Antibody design against a Spirochaetota ferredoxin:thioredoxin reductase

The antibody covers a helical face of this ferredoxin:thioredoxin reductase and the loops beside it, a surface of mixed hydrophobic and charged side chains. All structures and effects here come from a prediction model, so real binding may differ.

Target: MTDRTEEQTNQFIRKVAEKRGWVPNPDAAFVESLAEGLTVNVNRYGYYLCPCRDGEGNRSDDTDIVCPCAYAAQDIREYGQCFCGLFLSPEKGRDNPEVAQIPERRYRQS

Starting antibody: VH: EVQLQQSGTVLARPGASVKMSCEASGYTSTFDHMHWVKQRPGQGLEWIGAILPLNGITSYIQKFKGKAKLTAVTSTTSVYMELSSLTNEDSAVYYCTLVQQKDIEIYWGQGTLVTVSA VL: EIVLTQSPVTLSVTPGDSVSLSCRASRDVRNLFHWFQQTSHESPRLLIKYISELESGIPSRFSGSGSGTDFTLSINSVETEDFGMYFCQQLRQRRSTFGGGTKLEIK

In silico complex, binder last:
Amino acid sequence: MTDRTEEQTNQFIRKVAEKRGWVPNPDAAFVESLAEGLTVNVNRYGYYLCPCRDGEGNRSDDTDIVCPCAYAAQDIREYGQCFCGLFLSPEKGRDNPEVAQIPERRYRQS
Amino acid sequence: EVQLQQSGTVLARPGASVKMSCEASGYTSTFDHMHWVKQRPGQGLEWIGAILPLNGITSYIQKFKGKAKLTAVTSTTSVYMELSSLTNEDSAVYYCTLVQQKDIEIYWGQGTLVTVSA
Amino acid sequence: EIVLTQSPVTLSVTPGDSVSLSCRASRDVRNLFHWFQQTSHESPRLLIKYISELESGIPSRFSGSGSGTDFTLSINSVETEDFGMYFCQQLRQRRSTFGGGTKLEIK
């Protein structure tokens, strides 16, 4: 009914980065792709479910993978990027913004 | 028009590995996942896993962890599935599918037949 | 894992009959639910998306209904080309699941 737009999702991404001391990935096409996925997910599930991970489709089971996911701070500290590559450390954003696959932290410690 | 083209029939022996491919044409995906589905003769459809070609991130159903490995050519719609330690239970048709989330379209490849026999 | 249970397993009918195929989900799948047809050894094709939206090119004798956990595919006046397998699918989770299928066969 009151669907979110990609403009609202882009605004959300910028606000998260600002508040957490991160920068969005400078590759505009890459960010646009993730923003589309986040927009589909918020309209489908009611929350910004990570577009790169398999969720259960309800908030209580997905809390740790609602963007920004619970693992983003540790991943950015360790690798300069979050799992999806949407958010980077300021240093990586300036010096080496190219993202890579990083290990999944979600299930590392049961 | 979107079309998914899969690689050809594979004959393999038990214990071997096979790698098959799927390529989408007719559009460029940005966030849509490529999925893999198994269908043994006379059986239903069994979901294996999915890969996001944008960044190579995968998910699998538990049964296929360690059995199937999905990879993609960076930032393309070309994806691969490798099946390892083949047994007779792996003899099936394997489909790739593309789920276009924005337009609610689901496309199927023509399937790859894998036959495992001694 | 969300389990989809289709019934009946087999449905034998004469062309011209109207039929209903059932699919029940073990959990609420909202509207993230689709129907597929497989009438040969070819790959399945999408019939109905989001419970009730007819896919382009699918005859209007096909319709879908239901919500949440209980879904129905209806075929009004079955034609000879309709015989084959029908599968339901949920996509609420990316680890998608399919029903076991219903075989529609000529009596």

Numbering is sequential along each chain. Antibody residues are marked VH or VL, and each design modifies the running best, initially the starting antibody.

What happens with VH I57D, where the isoleucine packs against target C52 and F83? The design ranks far lower, and the model cannot place it reliably. A carboxylate probably suits this nonpolar patch poorly.

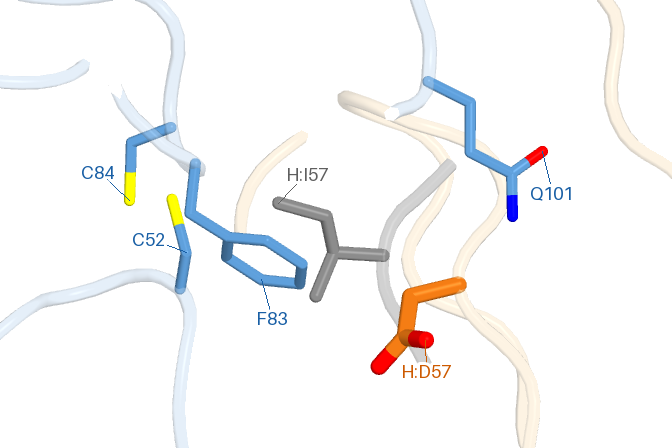
VH I57D near target C52 and F83, with the old side chain gray, the new one orange and target residues blue. In every panel, a dashed line is a polar contact in that particular model; the description keeps to bonds found in a majority of the models.

How does VH L52F/I57G fare, given that both original residues touch target C52 and the isoleucine also meets F83? It comes out far behind in the prediction. The phenylalanine reaches target P51 and C52, but glycine makes no lasting contact, and VH N55 loses its contacts with target F30 and C84. Lost packing is a plausible cause, though the changes cannot be separated.

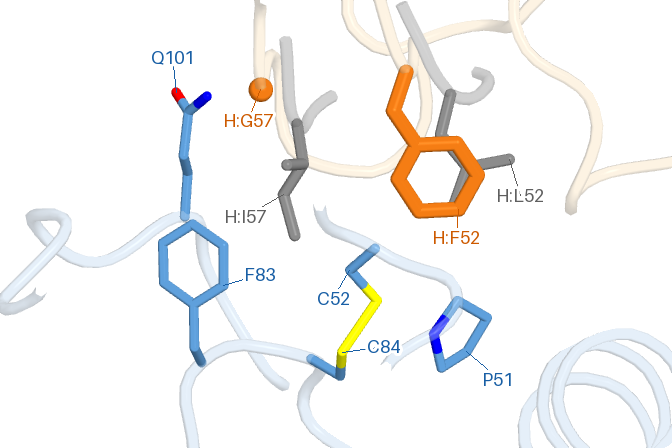
VH L52F/I57G near target P51, C52 and F83.

What does VH K102V do, at a lysine that only grazes target E6 and E36? It is predicted to diminish binding greatly. Valine brushes target E36 and V40, while VH F31 loses both. Positive charge near the two glutamates may matter even without close contact.

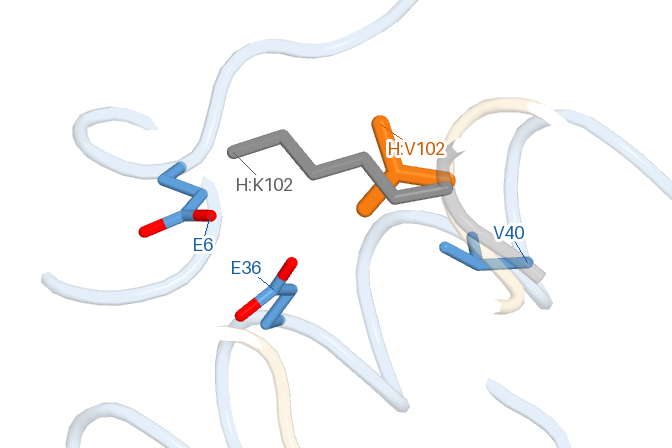
VH K102V near target E6, E36 and V40.

How does VH Q101W compare, replacing a glutamine that hydrogen bonds to target R44? It ranks much lower, with no dependable bound structure. Tryptophan may be too bulky here, and it cannot accept that bond as glutamine can.

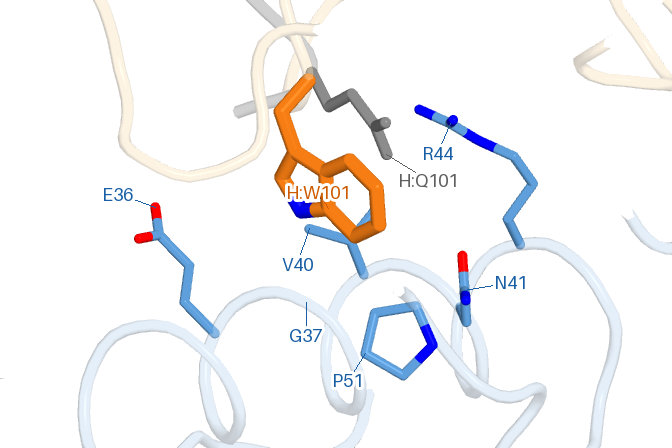
VH Q101W near target V40, N41 and R44.

What if VH I57R replaces the isoleucine lying against target C52 and F83? The design falls far behind in the prediction, its placement uncertain. Both charges have now fared poorly here, suggesting a need for hydrophobic packing.

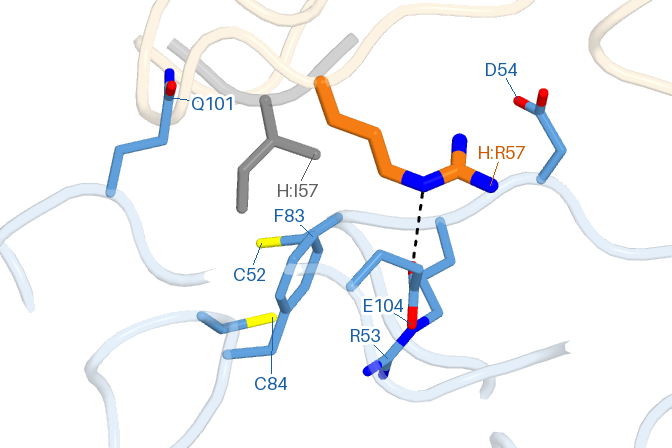
VH I57R near target C52, F83 and E104.

What follows from VH T30S/S59I, where the threonine rests on target S33 and the serine skims D54? The pair is predicted to boost binding and becomes the running best. VH S30 hydrogen bonds to target S33, and VH I59 packs against target R53 and D54. Either the new bond or the fuller packing could be responsible.

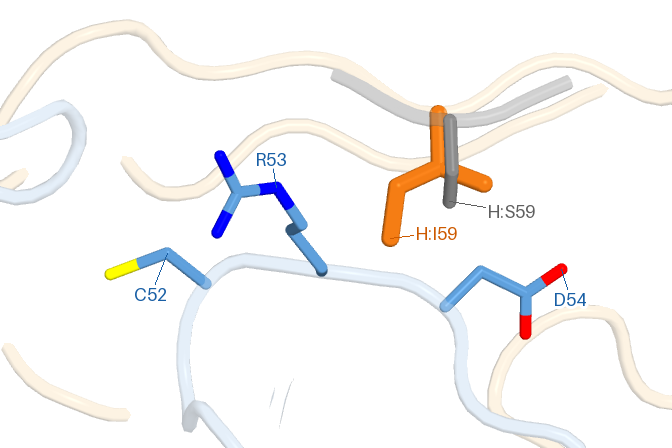
VH S59I near target C52, R53 and D54.

What is the effect of VL R95E, at an arginine that forms salt bridges with target D54 and E56? The design ranks far lower. Glutamate keeps no stable contact, and VH I59 loses target D54. The acidic loop probably needs a positive partner and repels a negative one.

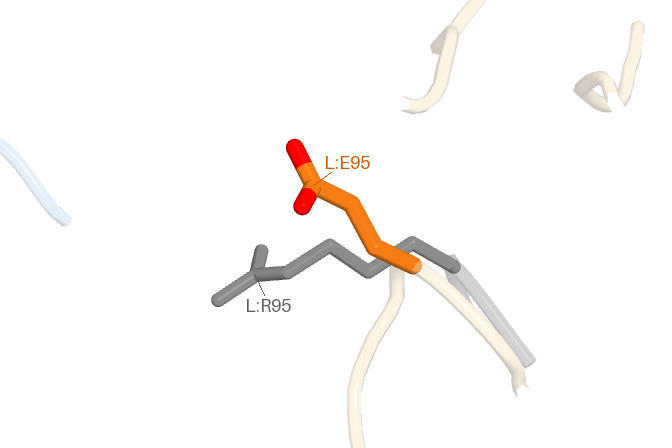
VL R95E, with the old binder overlaid on the new pose.

How does VH G56E fare, where the glycine backbone hydrogen bonds to target Q101? It comes out behind in the prediction. Glutamate hardly reaches that residue, and VH L52 loses target C52. The missing backbone bond may explain the drop.

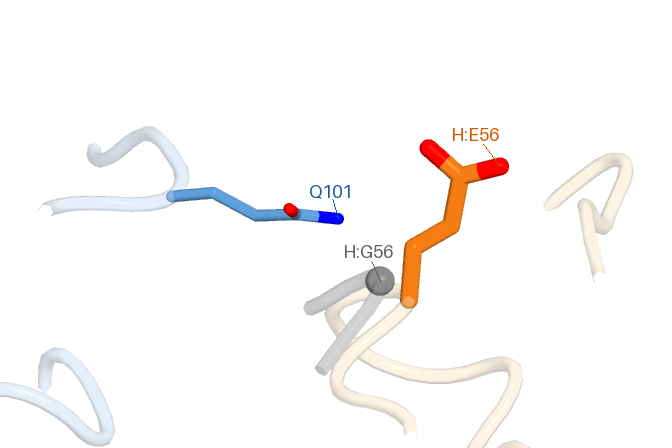
VH G56E near target Q101.

What happens when VL R95Y replaces the arginine paired with target D54 and E56? Predicted binding diminishes sharply. Tyrosine finds no steady partner, the antibody shifts, and VH I57 loses target C52. A polar ring apparently cannot substitute for the charge.

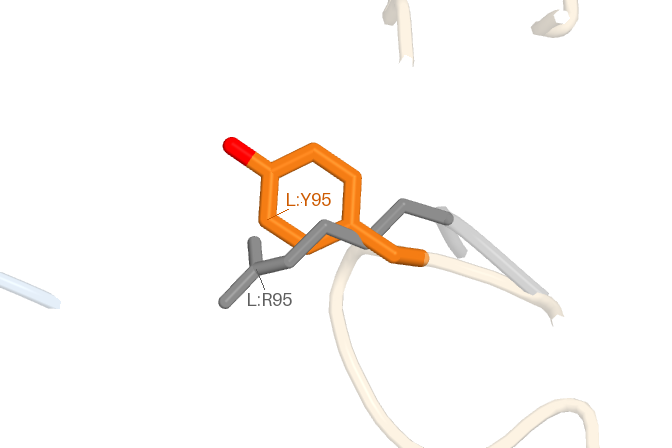
VL R95Y, with the old binder overlaid on the new pose.

What comes of VH L52F/VL R92S, where the leucine touches target C52 and the arginine hydrogen bonds to target Y45 and G57? The design ranks much lower and yields no trustworthy pose. Serine may be too short to reach target G57, but VH L52F, now in two poor designs, could also be responsible.

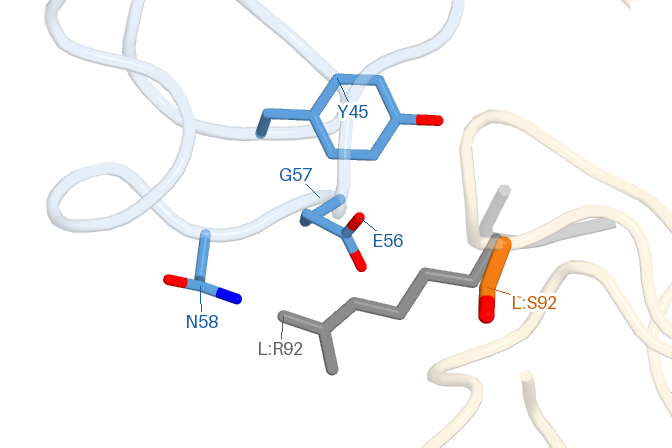
VL R92S overlaid on the earlier pose, near target Y45, E56 and G57.

And VL R95F, again at the arginine bridging target D54 and E56? It ranks lower, though less severely than the tyrosine design. The antibody shifts, and phenylalanine holds no consistent contact. Lost positive charge plausibly explains all three results here, but the contacts do not explain the milder drop.

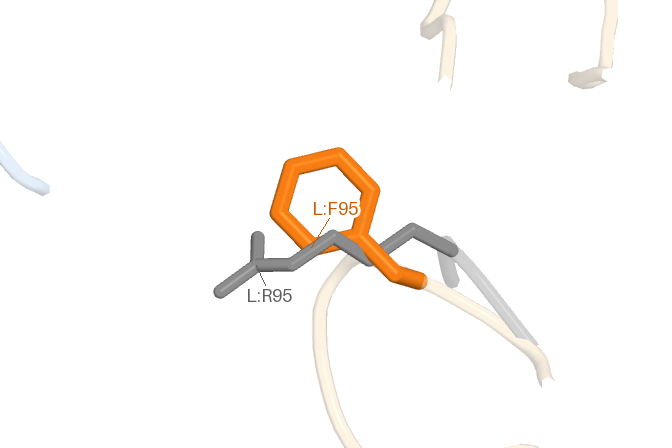
VL R95F, with the old binder overlaid on the new pose.

How does VH G56Y/I57F compare, altering the glycine bonded to target Q101 and the isoleucine on target C52 and F83? It ranks about level, so the running best stays. The pose shifts, with tyrosine keeping the backbone bond and phenylalanine packing against target F83 and E104. Preserving that bond and a hydrophobic contact may explain the tolerance.

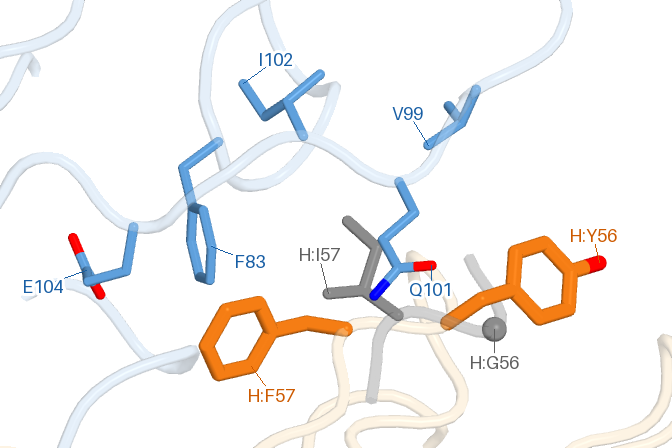
VH G56Y/I57F near target F83, Q101 and E104, with the old binder overlaid on the new pose.

What does VL R94T do, where the arginine hydrogen bonds to the target P51 backbone and contacts D54? It comes out ahead in the prediction and is carried forward. Threonine retains the packing and backbone bond with target D54 but gives up P51, while VH L52 loses target C52. The contacts do not explain the gain; a compact side chain may simply fit more easily.

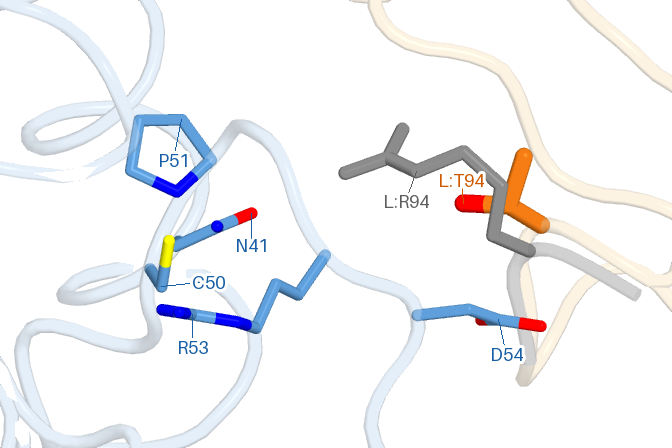
VL R94T near target P51, R53 and D54.

What happens with VH H33R/Q101E, where the histidine grazes target P51 and the glutamine packs on target V40 and hydrogen bonds to R44? The design ranks higher and becomes the running best. Arginine hydrogen bonds to the backbone of target P51 and R53, while glutamate keeps V40 and forms a salt bridge with R44. VH K102 also gains a salt bridge with target E6. Longer reach and complementary charge may both help, but neither change is tested alone.

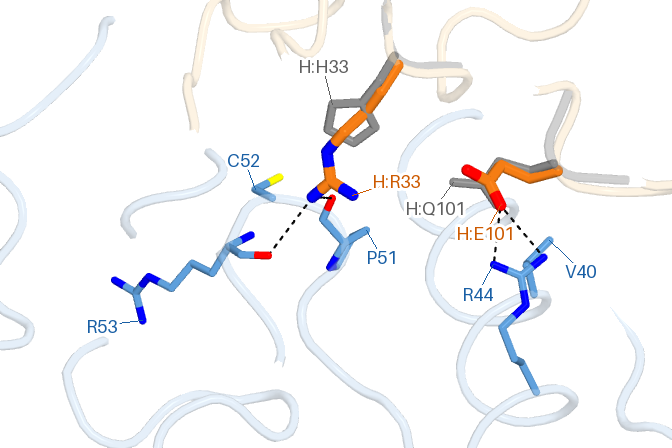
VH H33R/Q101E near target V40, R44, P51 and R53.

How does VH N55I/I59S fare, where the asparagine touches target F30 and hydrogen bonds to the C84 backbone, and the isoleucine covers target R53 and D54? It is predicted to diminish binding. VH I55 packs on target C84 and makes a backbone bond to target Q101, while VH S59 hydrogen bonds to target D54. These contacts apparently do not repay the lost bond and packing.

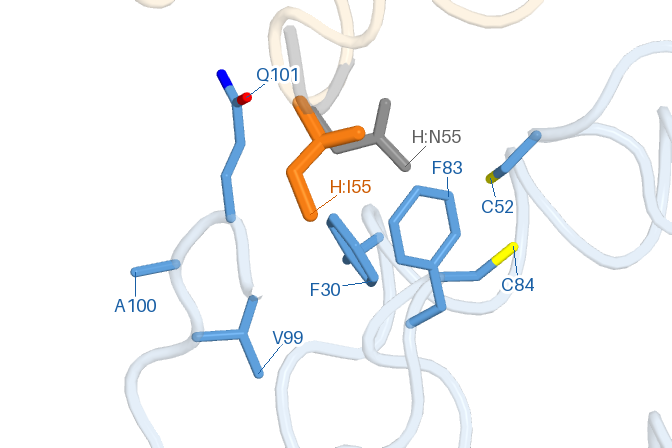
VH N55I near target F30, C84 and Q101.

What about VH N55I/VL Q93T, changing that asparagine beside target F30 and C84 along with a glutamine hydrogen bonded to target E56? The design comes out far behind in the prediction. Both replacements keep packing but lose the hydrogen bonds, and VL R95 loses its salt bridge with target E56. Weakened polar anchoring is a likely cause, with each change's share unknown.

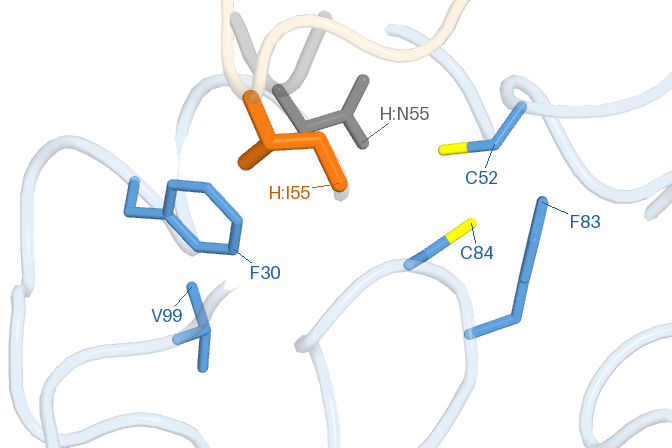
VH N55I near target F30, C52 and C84.

The best design overall carries VH T30S/H33R/S59I/Q101E and VL R94T. It ranks far higher than the starting antibody, with a confidently predicted interface.

Final antibody: VH: EVQLQQSGTVLARPGASVKMSCEASGYTSSFDRMHWVKQRPGQGLEWIGAILPLNGITIYIQKFKGKAKLTAVTSTTSVYMELSSLTNEDSAVYYCTLVQEKDIEIYWGQGTLVTVSA VL: EIVLTQSPVTLSVTPGDSVSLSCRASRDVRNLFHWFQQTSHESPRLLIKYISELESGIPSRFSGSGSGTDFTLSINSVETEDFGMYFCQQLRQTRSTFGGGTKLEIK

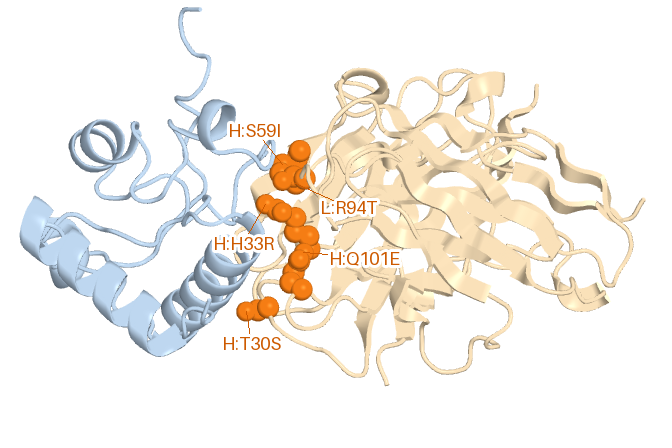
The final complex, with the target pale blue, the antibody pale orange and changed side chains as orange spheres.

The predictions favor complementary charge: arginine at VL 95 for target D54 and E56, lysine at VH 102 near target E6 and E36, and glutamate at VH 101 for target R44, the last supported only together with arginine at VH 33 reaching the target backbone. They favor a hydrophobic side chain at VH 57 against target C52 and F83, and compact threonine at VL 94. Evidence from paired changes supports serine at VH 30, leucine at VH 52, isoleucine at VH 59, and hydrogen bonding from VH N55, VL R92 and VL Q93. They disfavor charge at VH 57, glutamate at VH 56, tryptophan at VH 101, and removing the positive charge at VL 95 or VH 102.